Designing a minibinder against a HEAT repeat protein

The starting design is a three-helix minibinder of 67 residues, set against a HEAT repeat domain-containing protein from Candidatus Marinimicrobia. All structures and binding outcomes here are computed, not measured.

Target sequence, possibly one domain of the protein: MKRRTVTKAILTLLAVGMITGAVYPYAAEKHETIWLIKTLRSENLGMRVSTAQILAQNGEQKALKPLIRMLKKDVNDFARFSAAVALAQLGNINALDALKFSGRYDRNENVRSMAEDAIFEIKRSEVILALN

Starting binder: MSEPEEERELFEAMKVVLRAKFRAGASLEEAVRALIEILREKGLEPYPEVVRALARHVEREERRRRA

On binder helix 1, F11 nestles among target D77, F78, F81, N108 and N110, while L10 and M14 also meet target F78. From helix 3, V50, A53 and L54 cover target F81, and H57 and R60 reach target D117. Parts of helices 1 and 2 and the following loop lie along the target's N-terminal stretch. Each mutant changes binder residues in the reference, the best design so far, and is compared with it.

Mutant 1. Does Y47F+H57N strengthen or weaken the modelled complex? Prediction: Strengthens it. In the binder's loop, F47 keeps the tyrosine's contacts with target Y24, Q53 and I54, so the hydroxyl seems dispensable. On helix 3, N57 retains the histidine's hydrogen bond to target S113 and trades D117 for N110, while binder R60 gains a hydrogen bond to S113. The smaller amide may fit this polar patch better, though neither change is tested alone. Both carry forward.

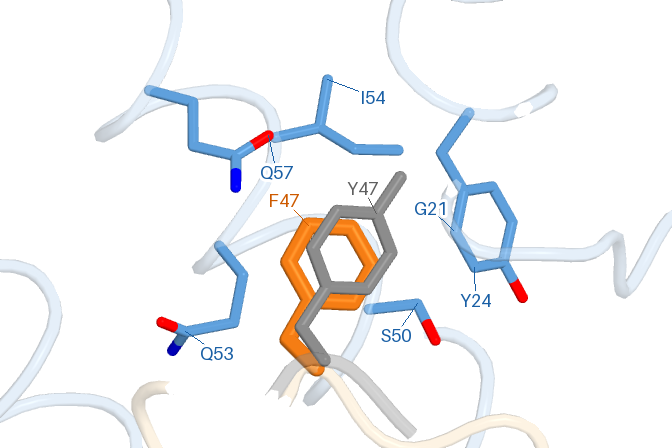
Y47F near target Y24, Q53 and I54, with the old binder overlaid on the new pose, the old side chain gray, the new one orange and target residues blue. Throughout, dashed lines are the polar contacts of just the one model drawn; the text counts only contacts that most of the models share.

Mutant 2. Would E7A+K15R+K42M+E45P bind less well than the reference? Prediction: Yes, less well. In the reference, E7 on helix 1 rests against target L45 and has a backbone hydrogen bond with N76, while binder K15 hydrogen-bonds to target N110. Binder K42 and E45 make little or no contact. The mutant cannot be placed reliably, so disturbed helix 1 contacts are only a possible cause.

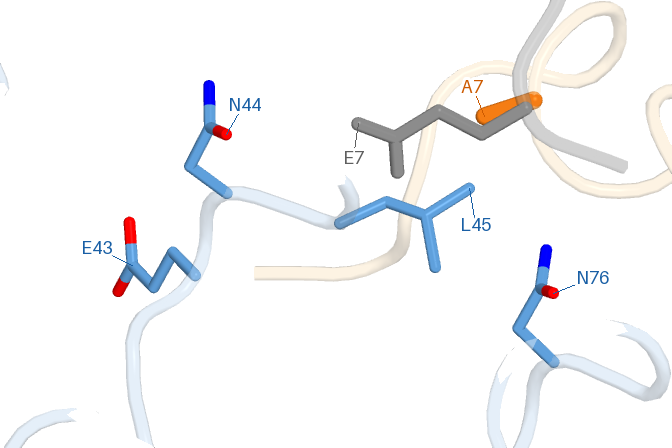
E7A, overlaid on the reference pose, near target L45 and N76.

Mutant 3. Is the interaction likely to be reinforced by F11V+E41N+L44Y+R60S? Prediction: No, likely undermined severely. Binder E41 and L44 have no stable partners to lose. Valine, however, removes the ring lying against target F78 and F81, and serine cannot reproduce R60's salt bridge to target D117. Either loss could matter, but no dependable pose emerges to show it.

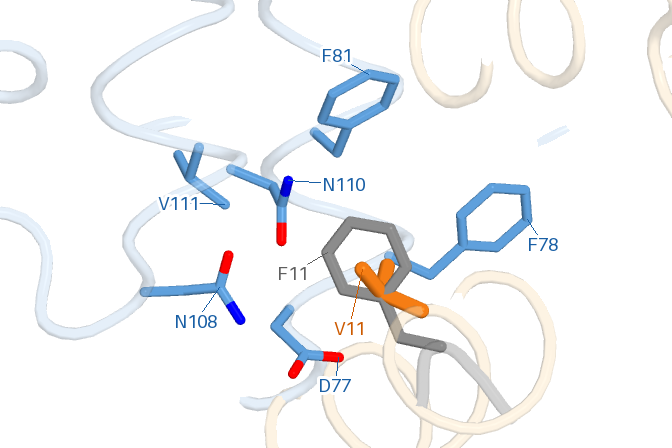
F11V, overlaid on the reference pose, among target F78, F81 and N110.

Mutant 4. True or false: A53E+R64Q would outperform the reference in binding. Prediction: False, it would fall far short. On helix 3 of the reference, A53 sits against target F81 and R64 pairs with target E109. The mutant's placement is uncertain. Plausibly a charged glutamate crowds the aromatic ring, while neutral glutamine gives up the salt bridge.

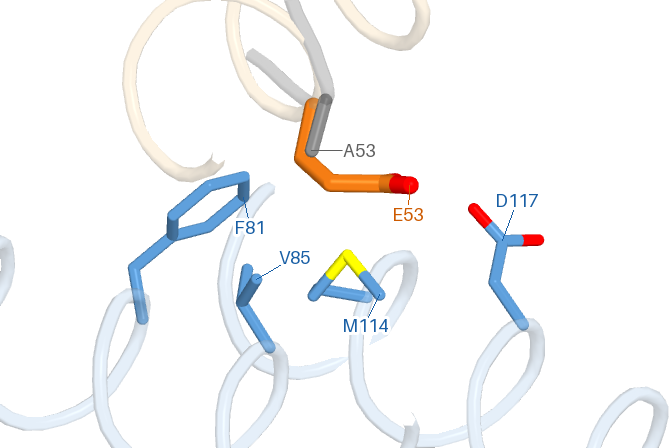
A53E, overlaid on the reference pose, near target F81, V85 and M114.

Mutant 5. Does K15L strengthen or weaken the modelled complex? Prediction: Weakens it. The helix 1 lysine hydrogen-bonds to target N110, whereas leucine has no polar tip and only grazes it. The binder also shifts, parting its E3 from target N76 and its L10 from target F78. These losses together probably explain the decline.

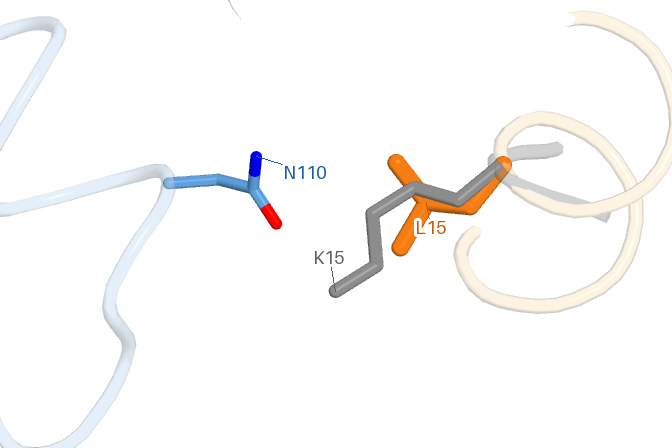
K15L beside target N110.

Mutant 6. Would K15L+V17T+E49R+E61R bind less well than the reference? Prediction: No, it would bind better. On helix 3, E61 hydrogen-bonds to target N110 but sits near the like-charged E109; R61 forms a salt bridge with E109 instead. Where E49 only brushes the target, R49 lies against V85, hydrogen-bonds to Q89 and pairs with E121. The pose shifts, with binder L15 resting on target N110 and T17 making no lasting contact. Since K15L alone is unfavorable, the arginines' match to the target's acidic residues is the likeliest explanation. All four changes carry forward.

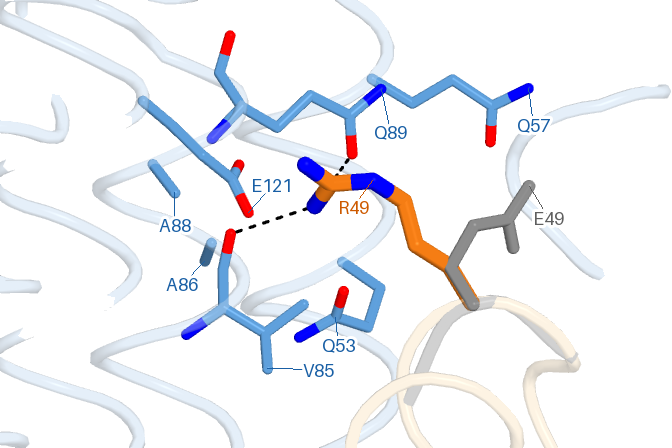
E49R near target V85, Q89 and E121.

Mutant 7. Is the interaction likely to be reinforced by M14I+L54E? Prediction: No, likely greatly undermined. In the reference, binder M14 covers target F78 and binder L54 covers target F81. The mutant has no reliable pose, but burying a carboxylate against a phenyl ring is generally costly, and branched isoleucine may lack methionine's reach.

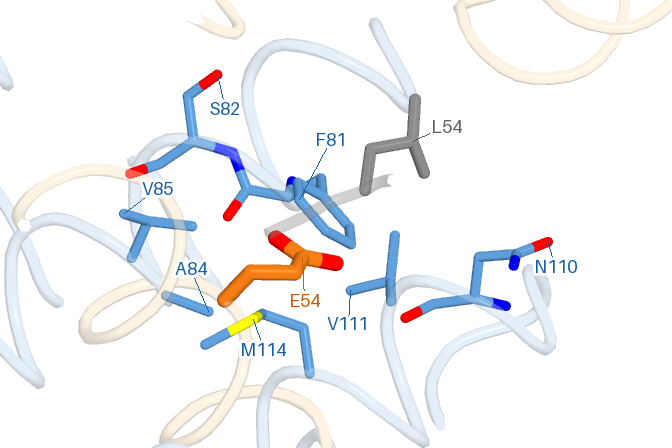
L54E, overlaid on the reference pose, near target F81, V85 and M114.

Mutant 8. True or false: F11M+F47M would outperform the reference in binding. Prediction: False, it would underperform badly. Binder F11 adjoins target F78 and F81, and loop residue F47 lies on target S50 and Q53. Methionine is hydrophobic too, but its flexible chain may be a poor substitute for a flat, rigid ring. The mutant's own contacts cannot be determined.

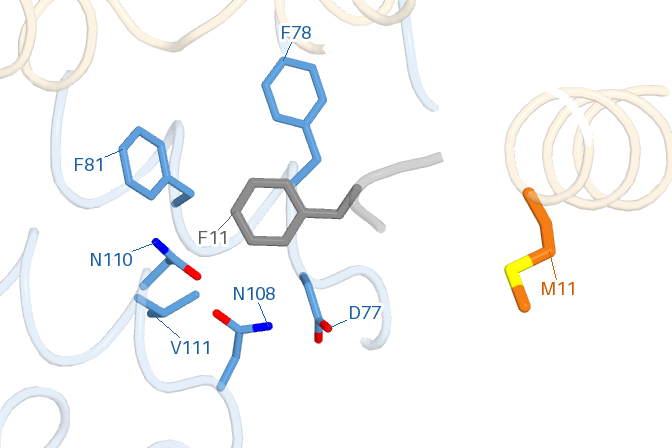
F11M, overlaid on the reference pose, among target F78, F81 and N108.

Mutant 9. Does F11I strengthen or weaken the modelled complex? Prediction: Weakens it greatly. This change alone, in the niche formed by target D77, F78, F81, N108 and N110, leaves the binder without a convincing placement. Together with the valine and methionine mutants, it suggests that the site needs phenylalanine's size and aromatic face as well as its hydrophobicity.

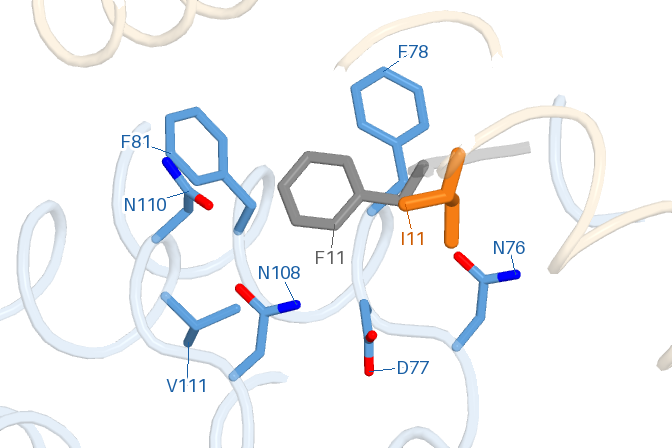
F11I, overlaid on the reference pose, among target D77, F78 and F81.

Mutant 10. Would I36E bind less well than the reference? Prediction: No, it would bind better. Neither isoleucine nor glutamate at this helix 2 position touches the target consistently, and binder V50 loses its contact with target F81. The contacts do not explain the gain. I36E joins the reference.

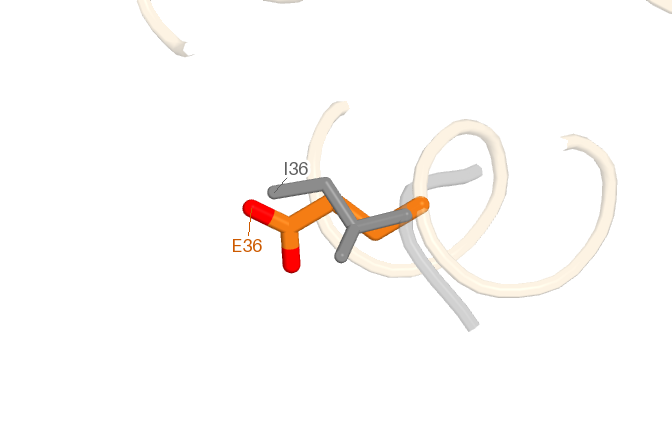
I36E, with no target residue near enough to draw.

Mutant 11. Is the interaction likely to be reinforced by E7D+E9L+R40I? Prediction: Yes, likely reinforced. On helix 1, the shorter D7 preserves the contact with target L45 and the backbone hydrogen bond with N76. Binder positions 9 and 40 have no regular target partner before or after. Binder F47 gains contact with target I54, perhaps reflecting better seating, but no single change can be credited. All three are kept.

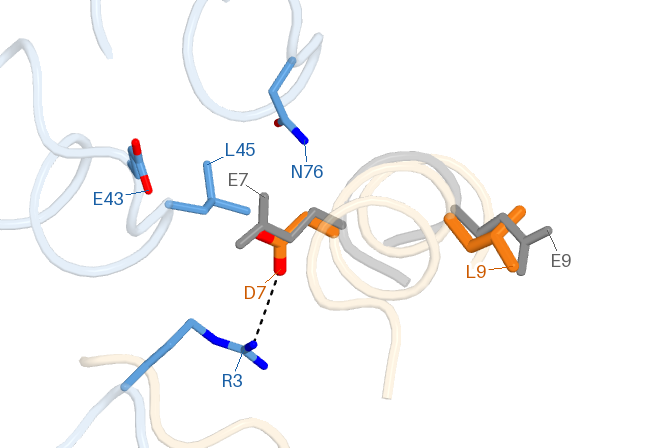
E7D and E9L with target R3, E43, L45 and N76.

Mutant 12. True or false: L44A+R60Y would outperform the reference in binding. Prediction: False, it would do far worse. Binder R60 hydrogen-bonds to target S113 and pairs with D117, and uncharged tyrosine keeps neither interaction. In the loop, A44 loses only a glancing contact with target G46. The binder moves, and its L10 leaves target F78. Losing the arginine seems the larger problem.

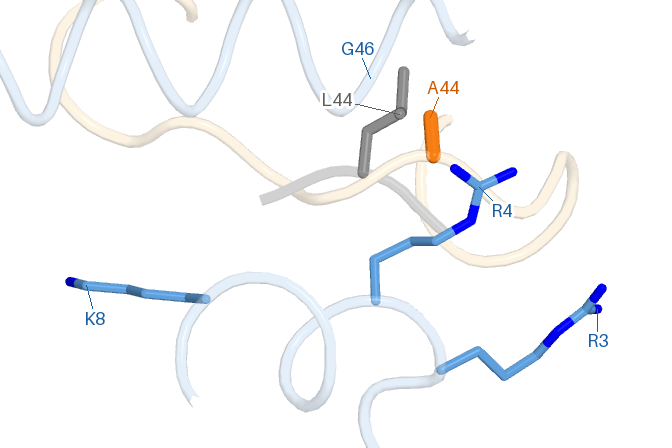
L44A with target R3, R4, K8 and G46.

Mutant 13. Does D7G+G43L+R49E strengthen or weaken the modelled complex? Prediction: Weakens it sharply. In the reference, binder D7 meets target L45 and N76, loop residue G43 skims target K8, and binder R49 hydrogen-bonds to target Q89. No trustworthy pose remains. Glycine may loosen helix 1, leucine may strain the loop, and glutamate returns negative charge to the vicinity of target E121.

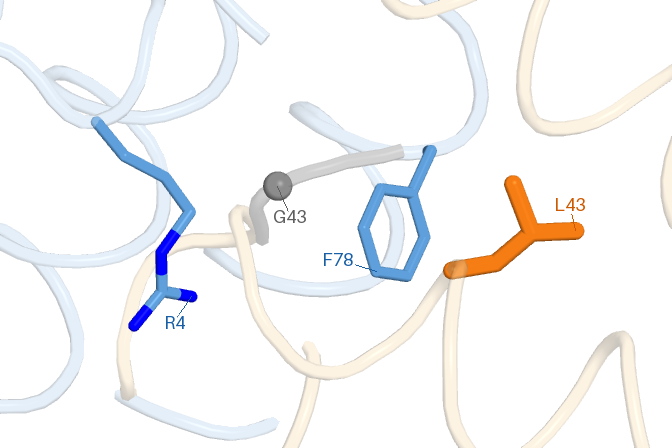
G43L, overlaid on the reference pose, with target R4 and F78.

Mutant 14. Would E45K+R60L bind less well than the reference? Prediction: Yes, much less well. Binder loop position 45 just brushes target S50 with either charge. Leucine at 60, however, forfeits the hydrogen bond to target S113 and the salt bridge to D117. This again points to R60, although it is not changed in isolation.

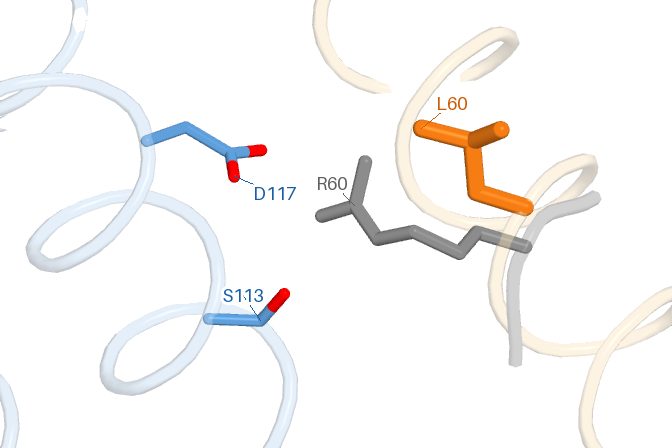
R60L beside target S113 and D117.

Mutant 15. Is the interaction likely to be reinforced by R8H? Prediction: No, likely undermined. Both residues at this helix 1 position only graze target N76 and D77. Farther away, binder F47 leaves target Q53 and I54 for G46 and V49, and binder E45 gains a hydrogen bond to target S50. The cost may therefore be indirect, through a less favorable seat for the loop.

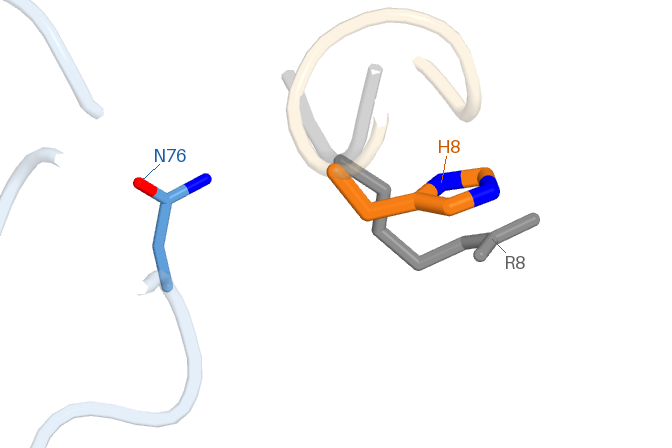
R8H beside target N76.

Mutant 16. True or false: M14L+L39W+L54V+N57I would outperform the reference in binding. Prediction: False, it would underperform by a wide margin. Binder M14 and L39 touch target F78, L54 touches target F81, and N57 hydrogen-bonds to target N110 and S113. The mutant's position is unresolved, but tryptophan may overfill its space, valine may leave a gap, and isoleucine's side chain cannot form hydrogen bonds.

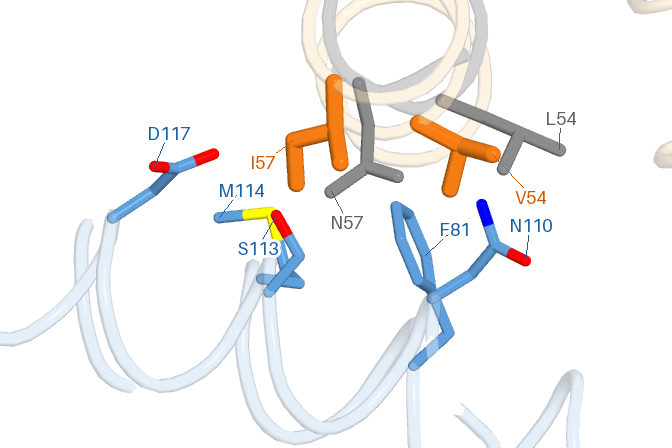
N57I and L54V, overlaid on the reference pose, near target F81, N110 and S113.

The best design is mutant 11, which carries E7D+E9L+K15L+V17T+I36E+R40I+Y47F+E49R+H57N+E61R. It is predicted to bind far better than the start, through a confidently modelled interface.

Final binder: MSEPEEDRLLFEAMLVTLRAKFRAGASLEEAVRALEEILIEKGLEPFPRVVRALARNVERRERRRRA

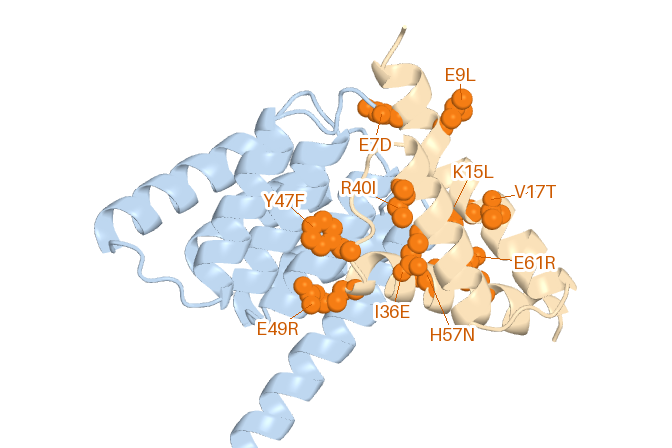
The final complex, with the target pale blue, the binder pale orange and side chains that differ from the start as orange spheres.

The predictions favor a close hydrophobic fit around target F78 and F81. Phenylalanine at binder position 11 has the most direct support. Around it, L10, M14, L39 and V50 cover target F78, while small A53 and L54 cover target F81. At the edges, binder F47 lays a ring on target S50, Q53 and I54, and binder D7 meets target L45 and N76.

Beside that core, the predictions favor complementary polar side chains on helix 3: asparagine at 57 for target N110 and S113, and arginines at 49, 60 and 61 for target Q89, D117 and E109 respectively. Binder R19 also pairs with target E109. They disfavor aliphatic replacements for F11, histidine at 8, acidic residues against target F81 or near E109, and loss of R60. Apart from positions 8 and 11, these preferences are inferred from modelled contacts and combined changes.